# Reviewing swaps in a minibinder against an MmcQ/YjbR family protein

The surface this binder covers is built mostly from strands and loops. It is rich in arginine and lysine, with a histidine and a phenylalanine on one loop and a glycine and an alanine on another. It belongs to an MmcQ/YjbR family DNA-binding protein from Actinomycetes.

Target sequence: MASPDDVRTVALGLPEVDEKPHFGMPAFRVADKGFASVTKDHRRLFLHLDVADIEAELVHGDCQRLTRGATLIGLDADLMALDAERLQRLLLAAWRHRAPKKVLGRYES

Starting binder, 81 residues: SEEEEDEAYAREYMEEAARDLKKTIEVYSKKMKNAGSEEERRKYIMEFLKFMIPFTIEIMMFMAYMAEAKAEREARKAKKQ

The binder's first helix runs from target K20 and H22, past R98 and R68, to A70 and T71. Its second helix lies against target H22, F23, R68 and G69. All structures and binding outcomes here are computed predictions, not measurements. Each mutant is built on the best design so far, the current lead, and compared with it.

## E16A

Binder E16, on the first helix, forms a salt bridge with target R98. With alanine there, the mutant is expected to be a far weaker binder, and the starting design stays the lead. No reliable bound arrangement emerges. The likely cause is that a methyl group has neither the reach nor the charge to engage the arginine.

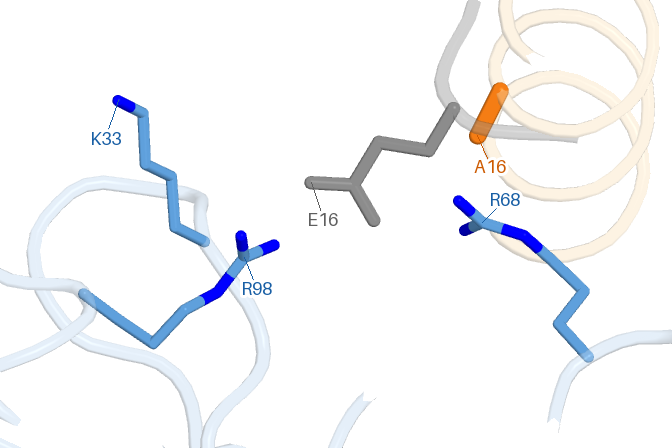
Binder swap E16A, with the old side chain in gray, the new one in orange and target K33, R68 and R98 in blue. The close-ups each come from a single predicted structure, whose polar contacts are dashed; the text counts only contacts that most of the models share.

## A8P and E58F

This mutant changes binder A8, which grazes target D32 from the first helix, and E58, which pairs with target R68 from the second. It scores far below the current lead and is dropped. Its placement on the target is uncertain. Proline may disrupt the helix, and phenylalanine cannot form a salt bridge, so either swap or both could be responsible.

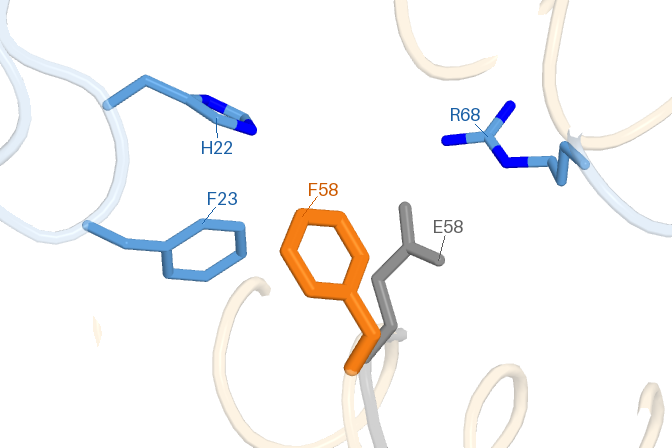
E58F with target H22, F23 and R68, the mutant overlaid on the earlier design's pose.

## A17I

Binder A17, on the first helix, only just reaches target R68. Isoleucine is expected to make a stronger binder, and this mutant becomes the lead.

I17 rests against R68, probably helping by covering the hydrocarbon part of the arginine. Nearby, binder F55 gains contact with target G69, while binder T24 leaves G69, binder F51 leaves R68, and binder D20 loses its hydrogen bond to target T71.

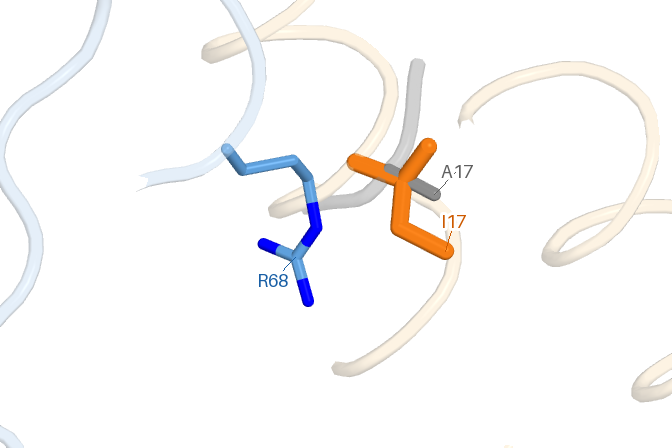
A17I beside target R68.

## P54Q

Glutamine replaces binder P54, a second-helix residue with no consistent target contact. The mutant scores below the current lead, so proline stays.

Q54 makes no lasting contact either. Binder F55 comes away from target R68 and G69, although binder D20 and T24 recover the contacts they had lost. Proline may shape the helix in a way that presents F55 to the target.

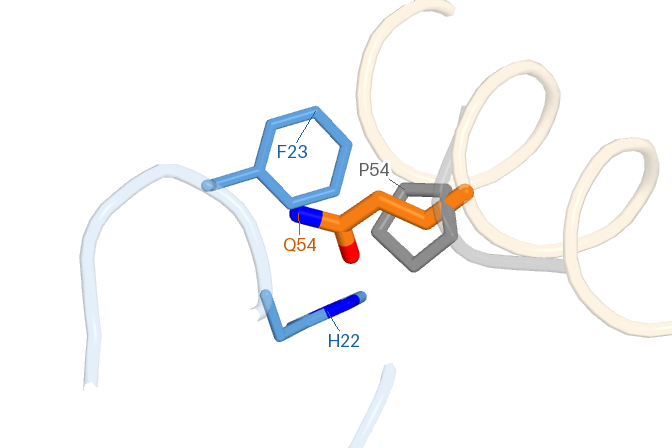
P54Q with target H22 and F23, the old binder superimposed on the new pose.

## E12Q

In the current lead, first-helix E12 lies against target D32 and K33 and forms a salt bridge with the lysine. The glutamine mutant scores about level, and the lead is unchanged. Q12 still touches K33 without the charge pairing, which suggests that this salt bridge adds little overall.

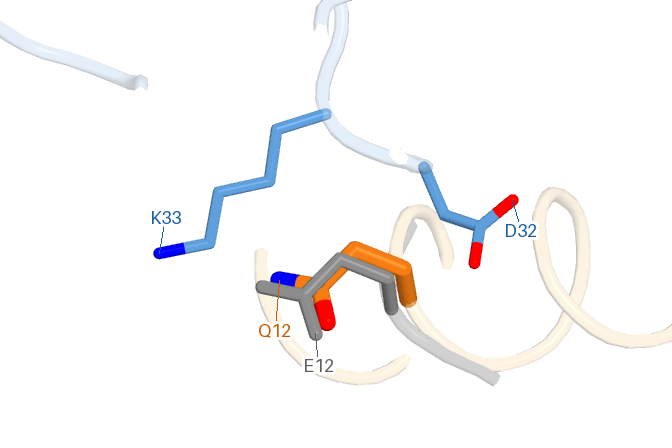
E12Q beside target D32 and K33.

## Y13E

Binder Y13 sits against target H22 from the first helix. Swapping it for glutamate gives what is expected to be a much weaker binder, so tyrosine is retained. The mutant has no dependable pose to inspect. A smaller, charged side chain plausibly cannot replace the broad surface that an aromatic ring offers the histidine.

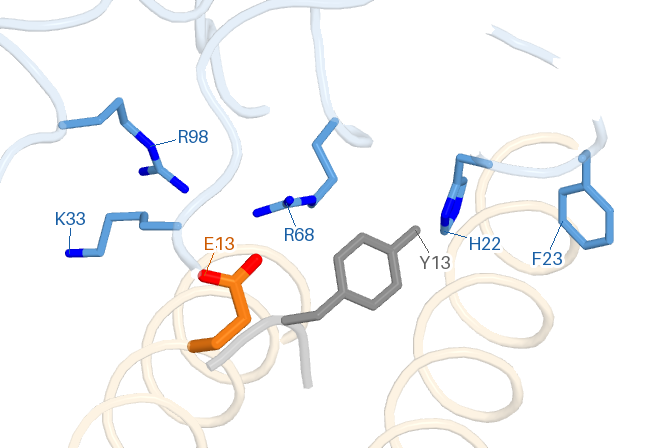
Y13E among target H22, F23, K33, R68 and R98.

## E12R

This swap reverses the charge of binder E12, the neighbour of target D32 and salt-bridge partner of K33. Predicted binding is essentially unchanged, and the lead stands.

R12 touches both residues, now pairing with D32 while sitting near the like charge of K33. Binder Y65 also picks up contact with target H22. With an acid and a base side by side, this patch seems indifferent among glutamate, glutamine and arginine.

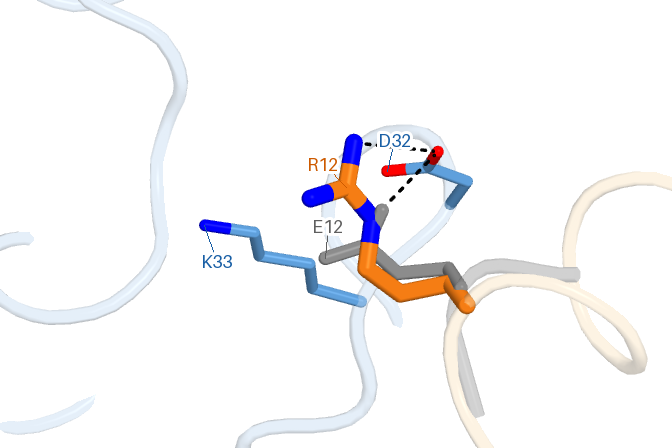
E12R beside target D32 and K33.

## E16Q

Here binder E16, the partner of target R98, becomes a neutral amide of similar size. The mutant is expected to be a weaker binder and is set aside.

Q16 only brushes target R68 and R98, and binder Y9 moves from target R29 to K20. Since both alanine and glutamine fall short, the negative charge probably matters. The milder loss with glutamine suggests that length or polarity also counts.

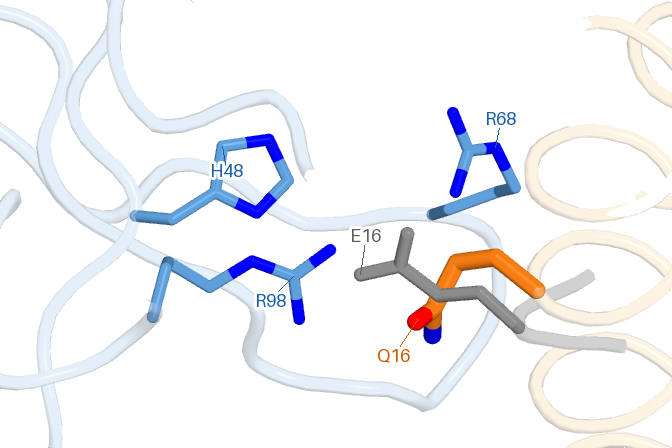
E16Q with target H48, R68 and R98.

## E12Q and K23Y

Two first-helix residues change together: E12, which contacts target D32 and K33, and K23, which leans on target T71. The pair scores above the current lead, and both swaps are carried forward.

Q12 stays against K33, while Y23 covers target A70 as well as T71. Binder D20 regains its hydrogen bond to T71, and binder E58 adds packing against target R68. Because E12Q alone makes little difference on the same lead, the gain probably comes from the tyrosine and its broader contact, though K23Y is not tested alone.

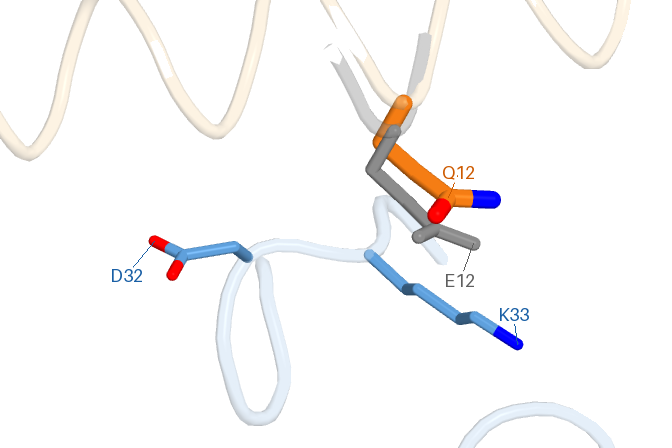
The E12Q swap of the double mutant, with target D32 and K33.

## K30E

Binder K30, farther along the first helix, has no regular partner on the target. Glutamate here scores much the same as lysine and is not adopted. E30 also stays clear of the target, which likely explains why the charge reversal goes unnoticed.

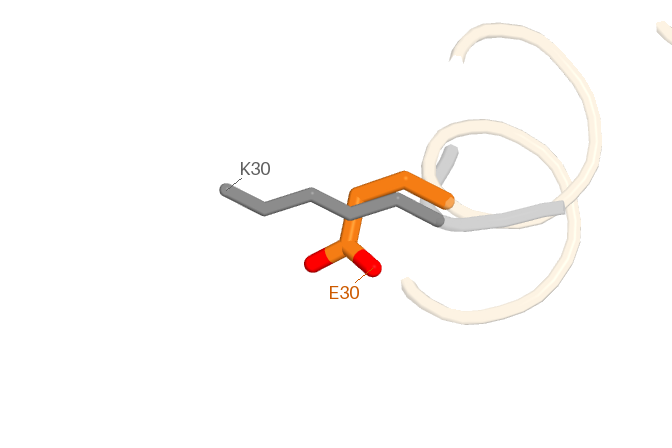
K30E, with no target residue near enough to draw.

## E5D

Early in the first helix, binder E5 forms a salt bridge with target K20. Shortening it to aspartate is expected to leave binding about the same, and the lead keeps E5. D5 makes only glancing contact with target K20 and R29, so this salt bridge appears dispensable.

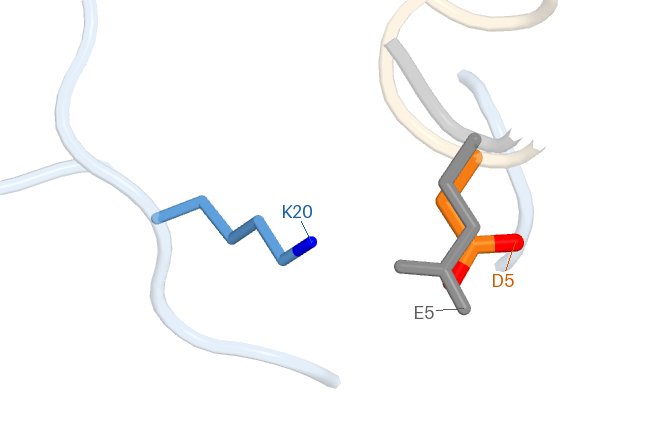
E5D beside target K20.

## F62V

Binder F62, on the second helix, rests on target F23 in the current lead. The valine mutant is expected to be a stronger binder and takes over as lead.

V62 still meets F23, while binder Y65 loses its hydrogen bond to the backbone of target P21. A smaller side chain may fit more easily beside this loop, but the contacts do not explain the gain.

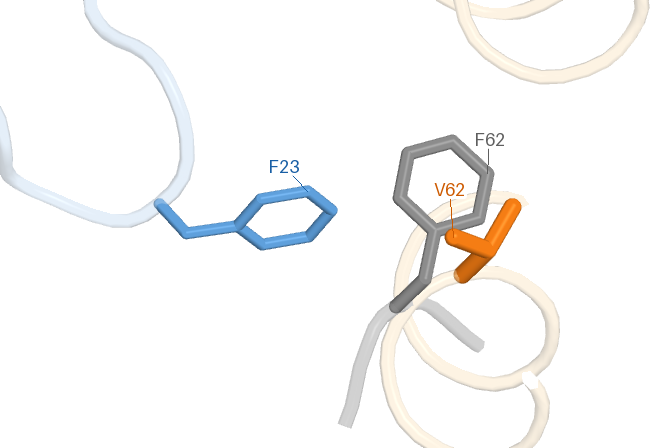
F62V beside target F23.

## Y9N

On the first helix, binder Y9 hydrogen-bonds to target H22 and lies along target R29. With asparagine in its place, the design scores far below the current lead and is discarded.

N9 finds no stable contact, and the binder shifts on the target. Binder E5 loses its salt bridge to K20, and binder Y13 comes off target H22 and F23. The tyrosine seems to hold this end of the helix in position.

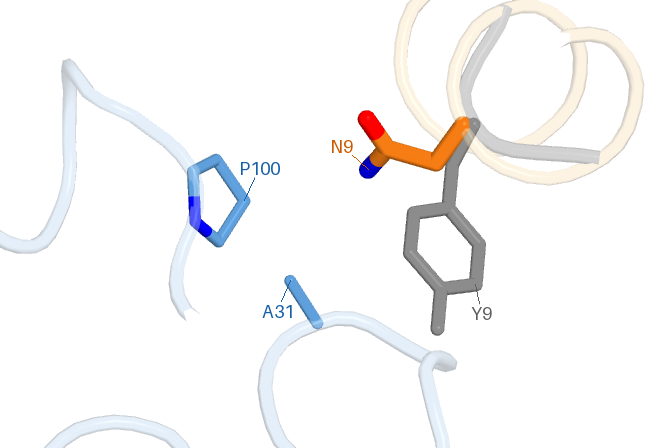
Y9N with target A31 and P100, the old binder overlaid on the new pose.

## Y9L

Leucine now replaces the same binder tyrosine, which spans target H22 and R29. This mutant is also expected to be a far weaker binder, and Y9 remains. L9 merely skims target K20. Neither a small polar residue nor an aliphatic one substitutes, suggesting that the site needs tyrosine's combination of reach, flat ring and hydroxyl.

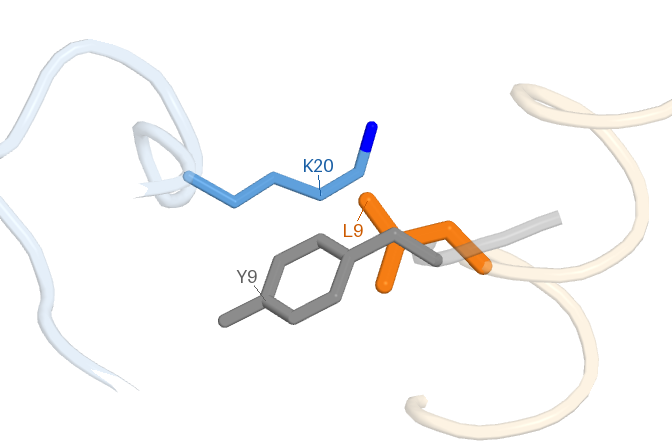
Y9L with target K20, the old binder superimposed on the new pose.

## D20E and F51Y

Binder D20, on the first helix, forms a salt bridge with target R68 and a hydrogen bond with T71. Binder F51, on the second, covers target G69. With both swaps, the mutant scores far below the current lead, and neither is kept.

E20 still touches both partners and bonds to T71, but the salt bridge is gone. Y51 stays on G69. Farther away, binder E5 and E16 lose their salt bridges, and Y9 leaves target R29. New contacts from binder A10, Y13 and Y65 to target F23, R68 and G24, respectively, do not compensate. The longer acid may nudge the first helix out of place, but its effect cannot be separated from that of F51Y.

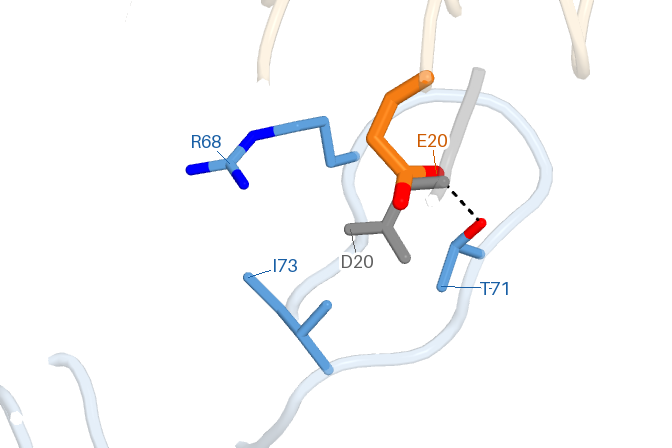
D20E with target R68, T71 and I73.

## E15R

Binder E15 sits on the first helix without a persistent target contact. The arginine mutant scores above the current lead and replaces it.

R15 does not engage the target directly either. Binder D6 gains salt bridges with target K20 and R29, while binder E5 comes near the like charge of target D18 and binder V62 loses touch with target F23. The benefit looks indirect, perhaps through a changed charge balance along the helix, and the contacts leave its cause open.

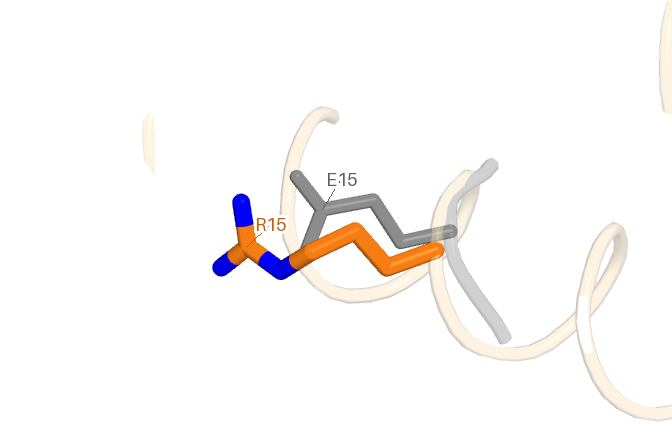
E15R, with no target residue within drawing range.

## The design with E12Q, E15R, A17I, K23Y and F62V

This last lead is the best overall. It is expected to be a far stronger binder than the starting design, and its interface is predicted with confidence.

Final sequence: SEEEEDEAYARQYMREIARDLKYTIEVYSKKMKNAGSEEERRKYIMEFLKFMIPFTIEIMMVMAYMAEAKAEREARKAKKQ

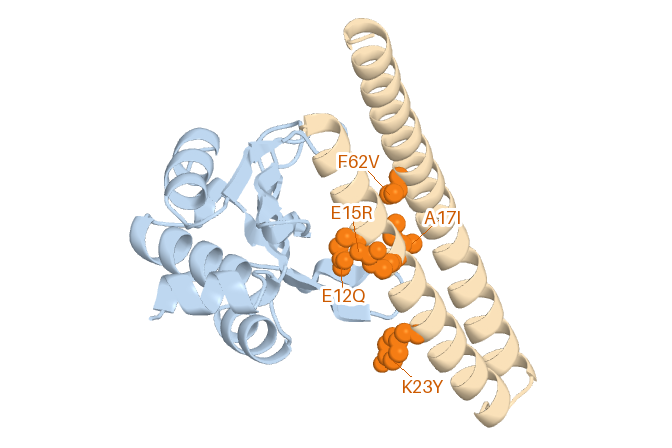
The final complex, with the target in pale blue, the binder in pale orange and side chains that differ from the start as orange spheres.

## What the predictions favor

The binder's first helix carries most of the modelled interface. The predictions favor tyrosine at position 9 for target H22 and R29, tyrosine at 13 for target H22 and F23, and glutamate at 16 for target R98. Around target R68, the best design combines acids, D20 and E58, with hydrophobic packing from I17 and F55. Those acids are changed only in double mutants, so their individual importance is uncertain.

Tyrosine at binder position 23 appears to suit target A70 and T71, alongside binder T24 and V27 on A70 and F51 on target G69. Binder R15, P54 and V62 are also favored, for reasons that direct contacts do not settle. Positions 5, 12 and 30 tolerate the swaps tried.

The predictions argue against replacing binder Y9 or Y13 with smaller, nonaromatic residues, neutralizing E16, or putting glutamine at 54. They also disfavor combining A8P with E58F, or D20E with F51Y, even though the latter pair looks chemically conservative.